Redesigning a minibinder against 7,8-dihydroneopterin aldolase

The target is 7,8-dihydroneopterin aldolase, a folate biosynthesis enzyme, from a Flavobacteriales bacterium. The site spans exposed strands, a short helix and neighboring loops.

Target sequence: MGKINLRNLRFYSFHGCFDEETKIGSKYLVDVCVEGDFKVAEKKDKLDQTVDYVELSDIVALEMNIPSKLIEHVANRVLNAVLNRWKKIKVATITIKKLNPPMNEYVESVDYTISLNQSTFK

Starting 92-residue binder: QKEIEKLKKAVKEYPDDSKVWLYQIPKEILEDPQYQAKNADDVEEEPLDIKEAKEFIKELKEEPEDYKDFLLIFLFIDKNGERKVVEVDLNN

Backbone model:
């Protein structure tokens, strides 16, 4: 099985449960990993036999631009879109990291990670 | 002027141990319906204490042209978690 990783995709997005969060916005970093059988692409040098990482990043950007209360919900939307787009993906994993969340205590980030399997995601 | 005065009032209302988050948001991010990785890096976010917020007010008064292309947002959080947002747009 091969893996394609997009690491530290950067977004300024407007997620959050509080009204001020949806107005102020926050910086986010997103990692996506897709696993699948890419042997044909490895041998035949054909783009349609792999996951185009430009298209993958566009899917992430589309979902990150839809404001939501929970980053868990955004993560689920991204993985569903990715698994629907490429049936050859067997496992997709995403981490959404919210940078510098405004809290009483200083924390550098809060993140959420989830993996979904193609065989069981719906 | 009115924009800076409402910020000065908020700084006086909050205890010295309050947390302040300053966001310097380029106005073009707010006008663009799509948020790209390049634009995210143009936002500055920083935690301040009340003393640092007072120093930033002085900077706004001395160098307003440096900030006119930004929406400035100050989020005050007191020790009880009470929150207040002050928006400053020097073009208003």
């Amino acid at each position: 099985m091969g893996k394609i990783n997009l690491r530290n995709l950067r977004f300024y997005s407007f997620h959050g449960c509080f009204d001020e969060e949806t107005k102020i916005g926050s910086k986010y970093l997103v990692d996506v990993c897709v696993e699948g059988d890419f042997k044909v692409a490895e041998k035949k040098d054909k783009l349609d036999q792999t996951v185009d990482y430009v298209e993958l990043s566009d899917i992430v950007a589309l979902e990150m631009n839809i404001p939501s209360k929970l980053i868990e919900h955004v993560a689920n939307r991204v993985l569903n879109a990715v698994l629907n787009r490429w049936k050859k993906i067997k496992v997709a994993t995403i981490t959404i990291k919210k940078l510098n969340p405004p809290m009483n205590e200083y924390v550098e980030s809060v993140d959420y990670t989830i993996s979904l399997n193609q065989s069981t995601f719906k | 002027q009115k924009e800076i005065e409402k910020l000065k009032k908020a700084v006086k209302e909050y205890p010295d141990d309050s947390k302040v988050w300053l966001y310097q948001i380029p106005k073009e991010i707010l006008e663009d319906p799509q948020y790209q990785a390049k634009n995210a890096d143009d936002v500055e976010e920083e935690p301040l204490d009340i003393k640092e917020a007072k120093e930033f007010i002085k900077e706004l008064k001395e160098e307003p042209e440096d900030y006119k292309d930004f929406l400035l947002i100050f989020l005050f959080i007191d020790k009880n978690g009470e929150r207040k947002v002050v928006e400053v747009d020097l073009n208003n």

The target's strands contribute Arg10 to Tyr12 and Lys27, its helix Glu20 to Ile24, and its loops Phe14, Phe18 and Asn100 to Val107. All structures, and all verdicts on whether a change helps binding, are computed rather than measured. Each round alters the parent, the best design so far. Changed residues belong to the binder, and the partners they touch to the target.

Round 1. Ile77Trp enlarges a strand residue resting on target Pro102. Predicted affinity is essentially unchanged, and the parent stays. The tryptophan also reaches Met103 and hydrogen-bonds to Asn104, but binder Glu45 and Arg83 lose hydrogen bonds to the target backbone, which may cancel the benefit.

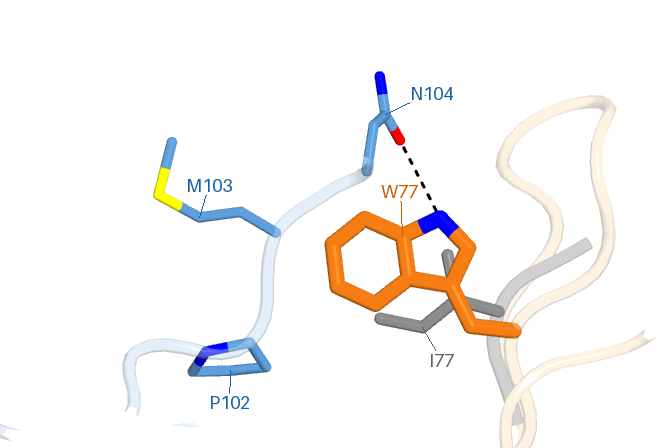
Ile77Trp, with the old side chain in gray, the new one in orange, and target Pro102, Met103 and Asn104 in blue. Throughout, dashed lines are the polar contacts of just the one model drawn; the text goes by what most predictions agree on, which may be fewer bonds.

Round 2. Lys19Ile replaces a strand lysine that lies against target Asn104 and hydrogen-bonds to its backbone. Predicted affinity increases, and the change is kept. Isoleucine retains the contact without the bond, while binder Trp21 gains a hydrogen bond to the Met103 backbone. A branched, strand-favoring side chain may seat the sheet better against this loop.

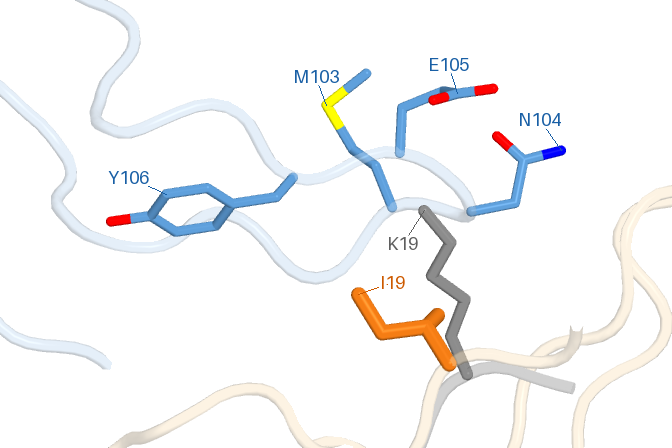
Lys19Ile beside target Met103 to Tyr106.

Round 3. Ala40Gly, Pro47Ser, Arg83Leu and Glu87Asp come together. Ala40 touches target Arg10 to Tyr12, Pro47 meets Tyr106, Arg83 contacts Phe18 and bonds to the Pro102 backbone, and Glu87 has no consistent partner. The calculation disfavors the set and cannot place it reliably. A looser loop and the missing arginine bond are possible causes.

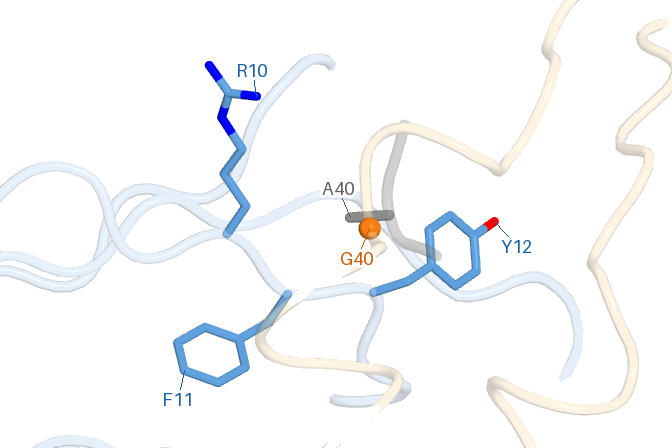
Ala40Gly near target Arg10, Phe11 and Tyr12.

Round 4. Gln34His alters a loop residue that only grazes target Asn65. The result is a predicted loss. Histidine finds no lasting partner, and so small a difference in contacts does not explain the outcome.

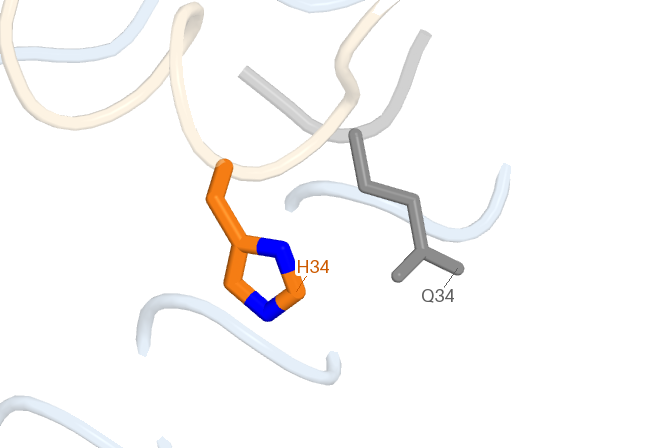
Gln34His, with the old binder overlaid on the new pose and no target residue near enough to draw.

Round 5. Trp21Phe and Leu75Lys in the sheet accompany Pro33Ser and Ala37Ile in a loop. Trp21 lies against target Asn100, Pro102 and Tyr106 and bonds to Met103, while Leu75 meets Pro102. Pro33 and Ala37 brush Phe14 and Arg10, respectively. Predicted affinity decreases, and the pose is uncertain. Phenylalanine lacks the indole hydrogen-bond donor and lysine brings charge to a nonpolar contact, so either could contribute.

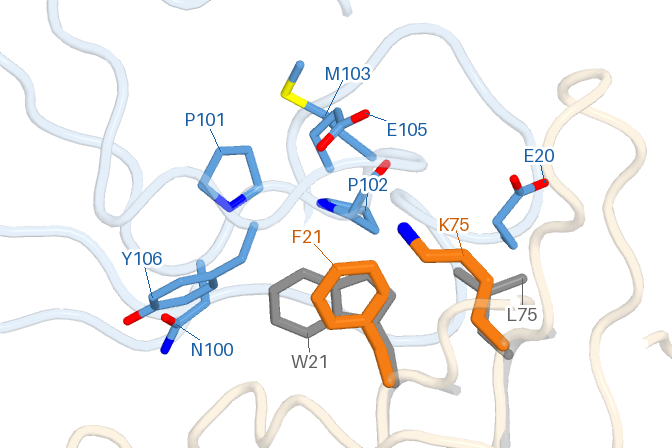
Trp21Phe and Leu75Lys, overlaid on the parent's pose, near target Glu20, Pro102, Met103 and Tyr106.

Round 6. The changes are Ile19Arg, Tyr23Glu, Tyr35Met and Glu87Gly. Ile19 touches target Asn104, Tyr23 covers Ile24, and Tyr35 meets Phe11 and Tyr12, while Glu87 is unengaged. A large predicted loss follows, with no dependable model of the complex. Charge beside Ile24 or glycine within a strand may be responsible.

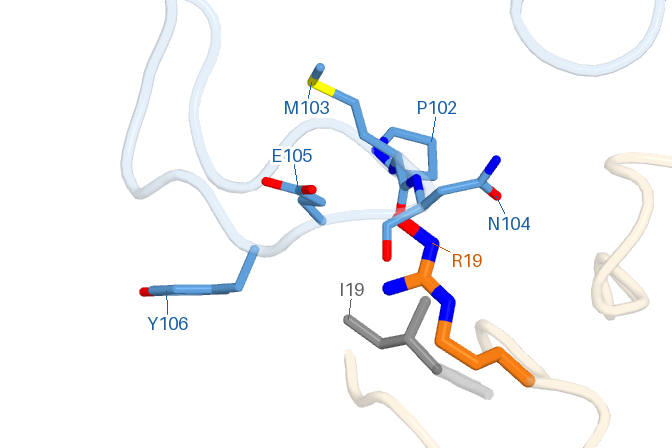
Ile19Arg beside target Pro102 to Tyr106.

Round 7. Tyr35Leu, Ile73Val, Ile77Phe and Asp78Glu span the interface. Tyr35 contacts target Phe11 and Tyr12, Ile73 meets Ile24, Ile77 lies along Pro102 to Asn104, and Asp78 skims Asn104. This variant is disfavored by the calculation, and its placement is unresolved. The changes largely preserve chemical character, so side-chain shape may matter here.

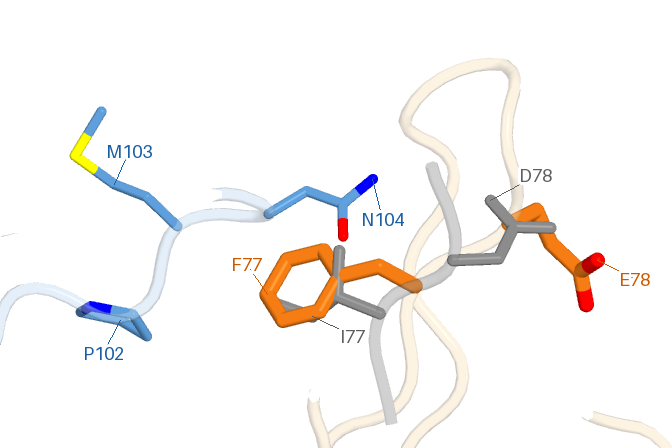
Ile77Phe and Asp78Glu near target Pro102, Met103 and Asn104.

Round 8. Ile73Phe puts a ring at a strand position touching target Ile24. It brings a predicted gain and is carried forward. Phenylalanine keeps Ile24 and adds Lys23, probably because its broad face covers more of the helix, including the lysine's hydrocarbon stem.

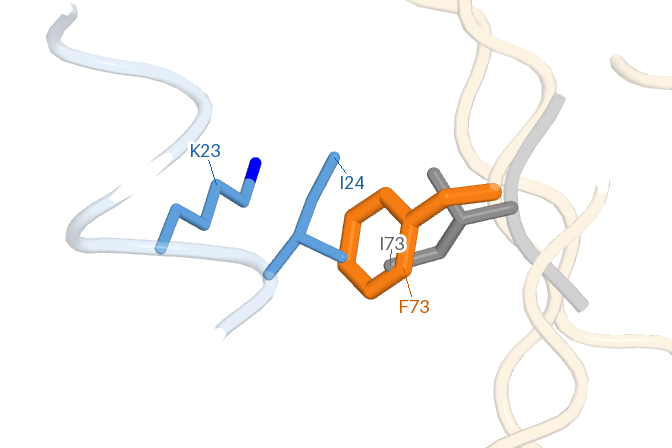
Ile73Phe beside target Lys23 and Ile24.

Round 9. Ile19Ser, Tyr23Phe, Leu30Ile and Ile77Leu alter residues touching target Asn104, Ile24, Phe14 and Pro102 to Asn104, respectively. Predicted affinity decreases. Phe23 still meets Ile24, but the other new side chains disengage, and binder Trp21 loses Asn100, Tyr106 and its Met103 bond. A loosened hold on that loop is the likely cost.

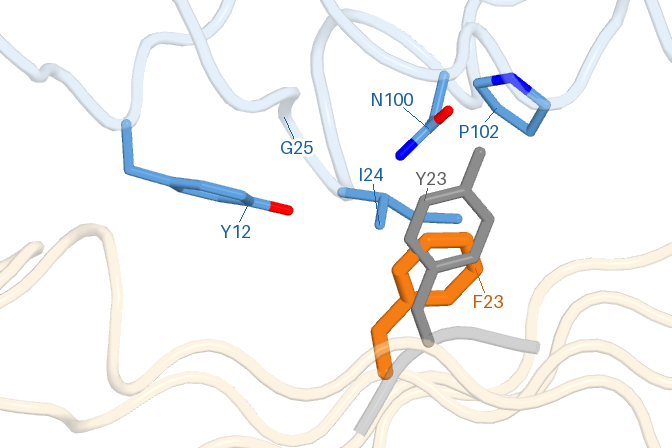
Tyr23Phe among target Tyr12, Ile24, Asn100 and Pro102.

Round 10. Ala40Ser, Phe73Leu, Asp78Ala and Glu87Ser are combined. Ala40 rests on target Phe11 and Tyr12, Phe73 covers Lys23 and Ile24, Asp78 grazes Asn104, and Glu87 now forms a salt bridge with Lys23. The calculation disfavors the combination. Positions 40 and 78 keep their contacts, but Leu73 and Ser87 both let go of Lys23, which plausibly outweighs new contacts elsewhere.

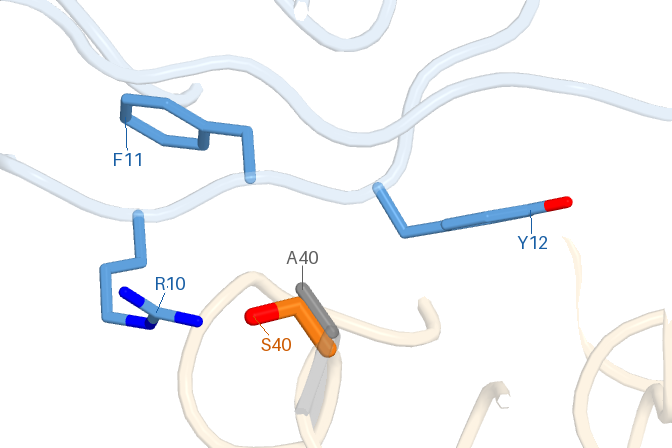
Ala40Ser near target Arg10, Phe11 and Tyr12.

Round 11. Gln34Asn, Ala37Pro and Ala40Met fall in one loop, with Asp78Ser in a strand. Gln34 has no regular partner, Ala37 brushes target Arg10 and Phe11, Ala40 meets Phe11 and Tyr12, and Asp78 skims Asn104. Predicted affinity increases, making this the parent. Met40 reaches Arg10, Phe11, Lys27 and Leu29, and its backbone bonds to Lys27. Binder Gln36 gains a bond to the Tyr12 backbone, and binder Lys79 pairs with Glu105. Methionine may fill space that alanine leaves open while proline stiffens the loop, though neither is tested alone.

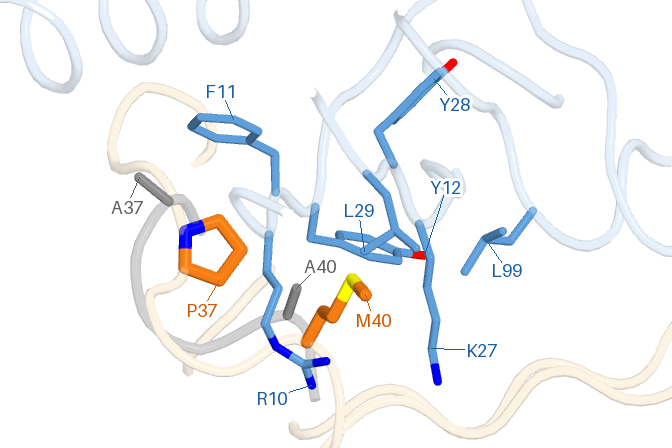
Ala40Met and Ala37Pro near target Arg10, Phe11, Tyr12, Lys27 and Leu29.

Round 12. Gln36Gly removes a loop side chain that touches target Phe11 and bonds to the Tyr12 backbone. Predicted affinity holds about level, and the parent keeps glutamine. Glycine retains neither interaction, suggesting that they add little net benefit.

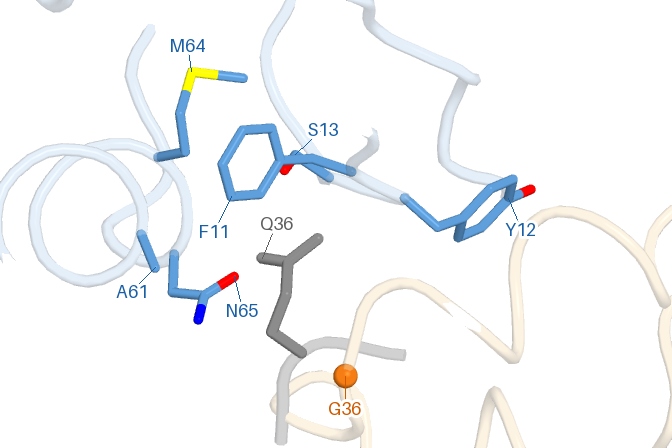
Gln36Gly near target Phe11, Tyr12 and Asn65.

Round 13. Leu75Val shortens a strand residue lying against target Glu20 and Pro102. This gives a predicted loss. Valine only skirts Glu20 and Ile24, and binder Asp41 loses its salt bridge to Arg10. In this parent, the shorter side chain may leave a gap that gains elsewhere do not offset.

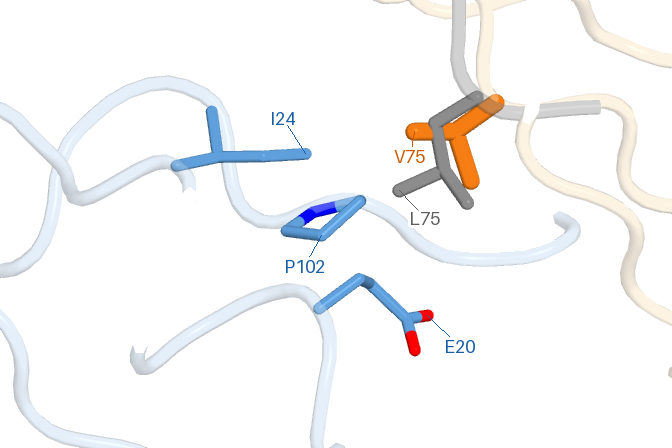
Leu75Val near target Glu20, Ile24 and Pro102.

Round 14. The changes are Ile19Met, Phe73Leu, Ser78Gln and Lys79Trp. Ile19 and, faintly, Ser78 touch target Asn104, Phe73 covers Lys23 and Ile24, and Lys79 bonds to Asn104 and pairs with Glu105. Predicted affinity decreases sharply. Met19 spreads onto Glu105 and Tyr106, but Leu73 misses Lys23, Trp79 cannot form the salt bridge, and bonds to the target's Tyr12 and Lys27 backbones disappear. These losses probably compound.

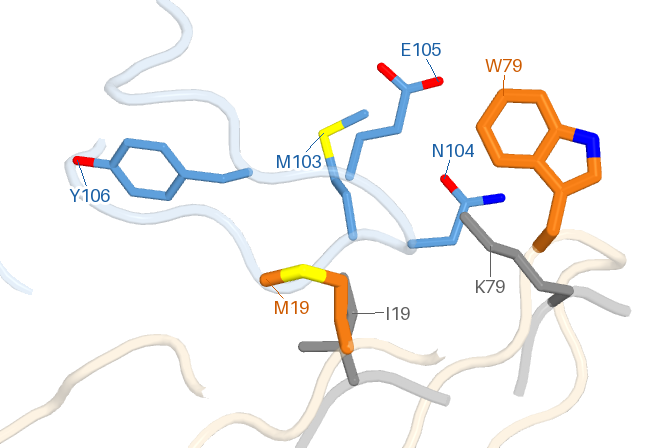
Ile19Met and Lys79Trp beside target Met103 to Tyr106.

Round 15. Ile29Lys adds charge at a helix position just within reach of target Tyr12. The calculation shows no clear preference, so the parent stays. Lysine makes no persistent contact, consistent with a peripheral position, although binder Val43 and Glu45 lose some hold on Lys27.

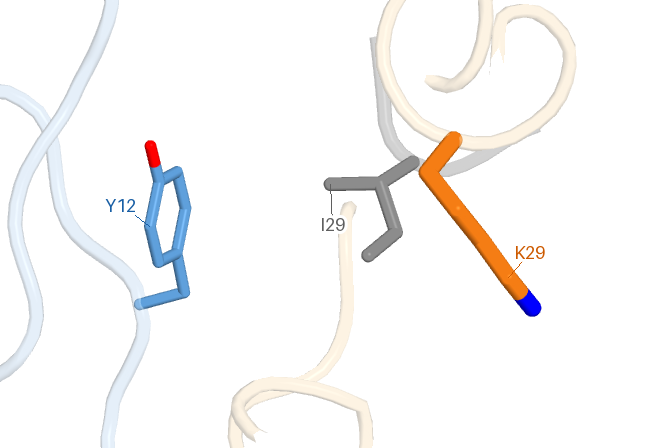
Ile29Lys near target Tyr12.

Round 16. Tyr23Ala, Met40Ile, Phe73Met and Glu87Leu arrive together. Tyr23, Phe73 and Glu87 engage the target helix at Lys23 and Ile24, while Met40 spans Arg10, Phe11, Lys27 and Leu29. The set is strongly disfavored by the calculation. Ala23 loses Ile24, neither Met73 nor Leu87 holds Lys23, and Ile40 keeps only Arg10 and Lys27, without the backbone bond. Thinner coverage of both helix and strands is the likely reason.

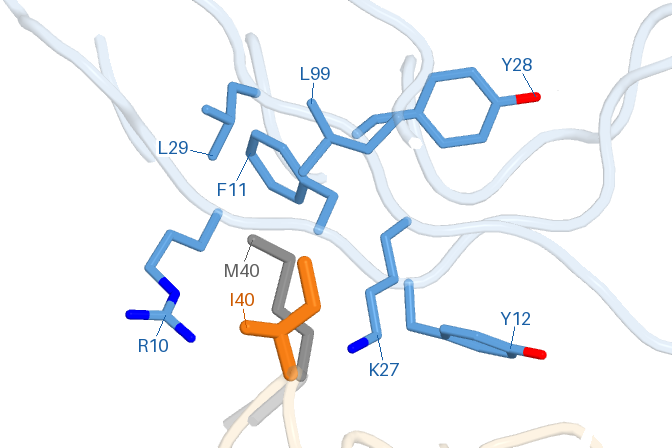
Met40Ile among target Arg10, Phe11, Lys27 and Leu29.

Round 17. Ile19Lys, Asn34Gln and Phe73Ile restore starting residues, alongside Glu45Gln. Ile19 touches target Asn104, Asn34 is free, Phe73 covers Lys23 and Ile24, and Glu45 bonds to Asn100 and the Lys27 backbone. The predicted loss is large. Gln45 bonds to the Asn100 backbone but leaves Lys27, and Ile73 misses Lys23. Undoing the changes of rounds 2 and 8 probably contributes, so the carboxylate's own value remains uncertain.

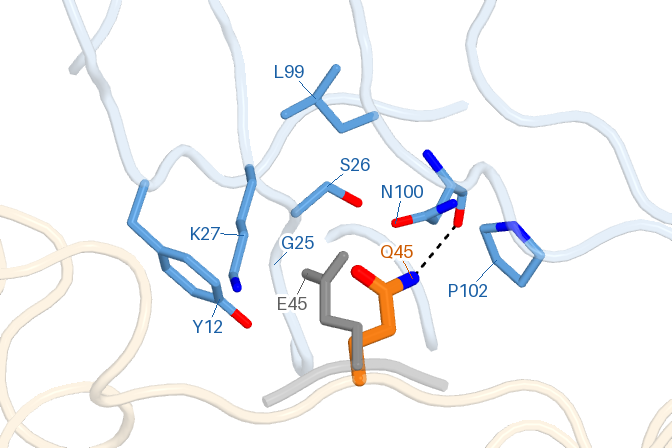
Glu45Gln near target Ser26, Lys27 and Asn100.

Round 18. Gln24Glu, Tyr35Lys, Pro47Ala and Leu75Val are combined. Gln24 and Tyr35 have no stable partners in this parent, Pro47 touches target Tyr106, and Leu75 meets Glu20 and Pro102. The calculation favors the set, which becomes the parent. Lys35 lies against Phe14, Ala47 keeps Tyr106, Glu24 stays free, and Val75 makes only glancing contacts. Binder Tyr23 gains a bond to the Asn100 backbone. Since Leu75Val alone is disfavored, its companions apparently compensate, perhaps through the fit of lysine's long, positively charged side chain against an aromatic ring.

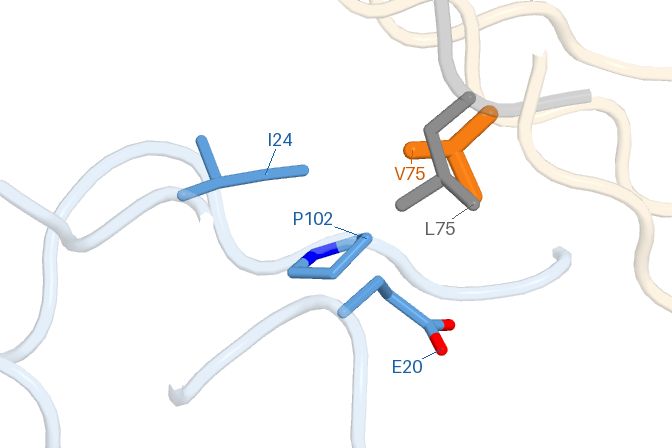
Leu75Val beside target Glu20, Ile24 and Pro102.

Round 19. Tyr23Leu, Ala47Val, Ile77Val and Arg83Ala all lie in strands. Tyr23 engages target Ile24 and Asn100, Ala47 meets Tyr106, Ile77 lines Pro102 to Asn104, and Arg83 links Phe18, Glu20 and Pro102. Predicted affinity decreases greatly. The binder shifts, Val47 moves onto Pro102, Leu23 and Val77 scarcely reach the target, and Ala83 loses contact. Removing side chains that bridge the target's helix and loop may unseat the sheet.

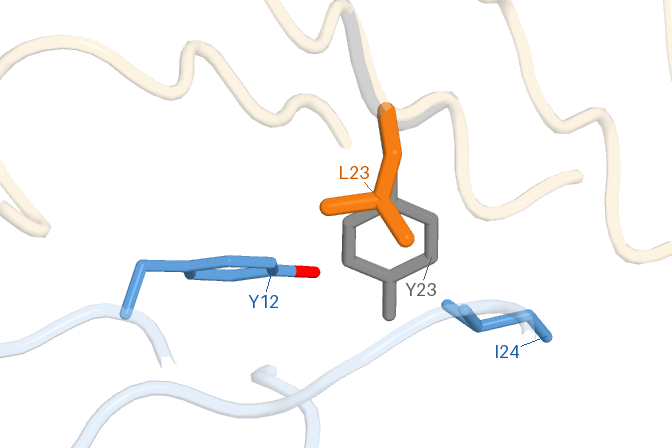
Tyr23Leu near target Tyr12 and Ile24, with the old binder overlaid on the new pose.

The best design comes from round 18, with a confidently modelled interface and a large predicted gain over the start. It carries Lys19Ile, Gln24Glu, Gln34Asn, Tyr35Lys, Ala37Pro, Ala40Met, Pro47Ala, Ile73Phe, Leu75Val and Asp78Ser.

Final sequence: QKEIEKLKKAVKEYPDDSIVWLYEIPKEILEDPNKQPKNMDDVEEEALDIKEAKEFIKELKEEPEDYKDFLLFFVFISKNGERKVVEVDLNN

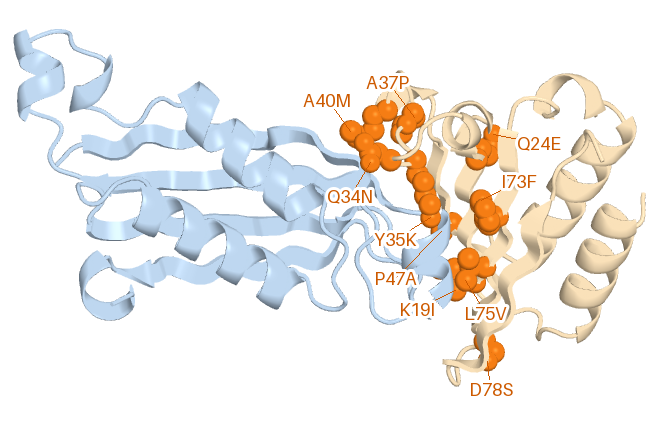
The final complex, with the target pale blue, the binder pale orange and side chains that differ from the start as orange spheres.

The predictions favor a binder that covers the target's loop, helix and strands together. Against the Asn100 to Tyr106 loop, they favor branched nonpolar residues at binder positions 19 and 77, with Trp21 and Tyr23 offering rings that also hydrogen-bond to the backbone. At the helix, they favor an aromatic residue at 73, with binder Arg83 and Glu87 complementing target Glu20 and Lys23. Along the strands, the preferred design has a long, flexible Met40, with binder Asp41 pairing with Arg10 and binder Val43 and Glu45 bonding to Lys27.

Only Ile19 and Phe73 show predicted gains in isolation, so the other preferences are less certain. Binder positions 29 and 36 tolerate the changes tried, 77 accepts tryptophan, and valine at 75 is favored only as part of a set. The calculations argue against combinations that shrink the aromatic side chains, break the salt bridges, or put charge against target Ile24 and Pro102.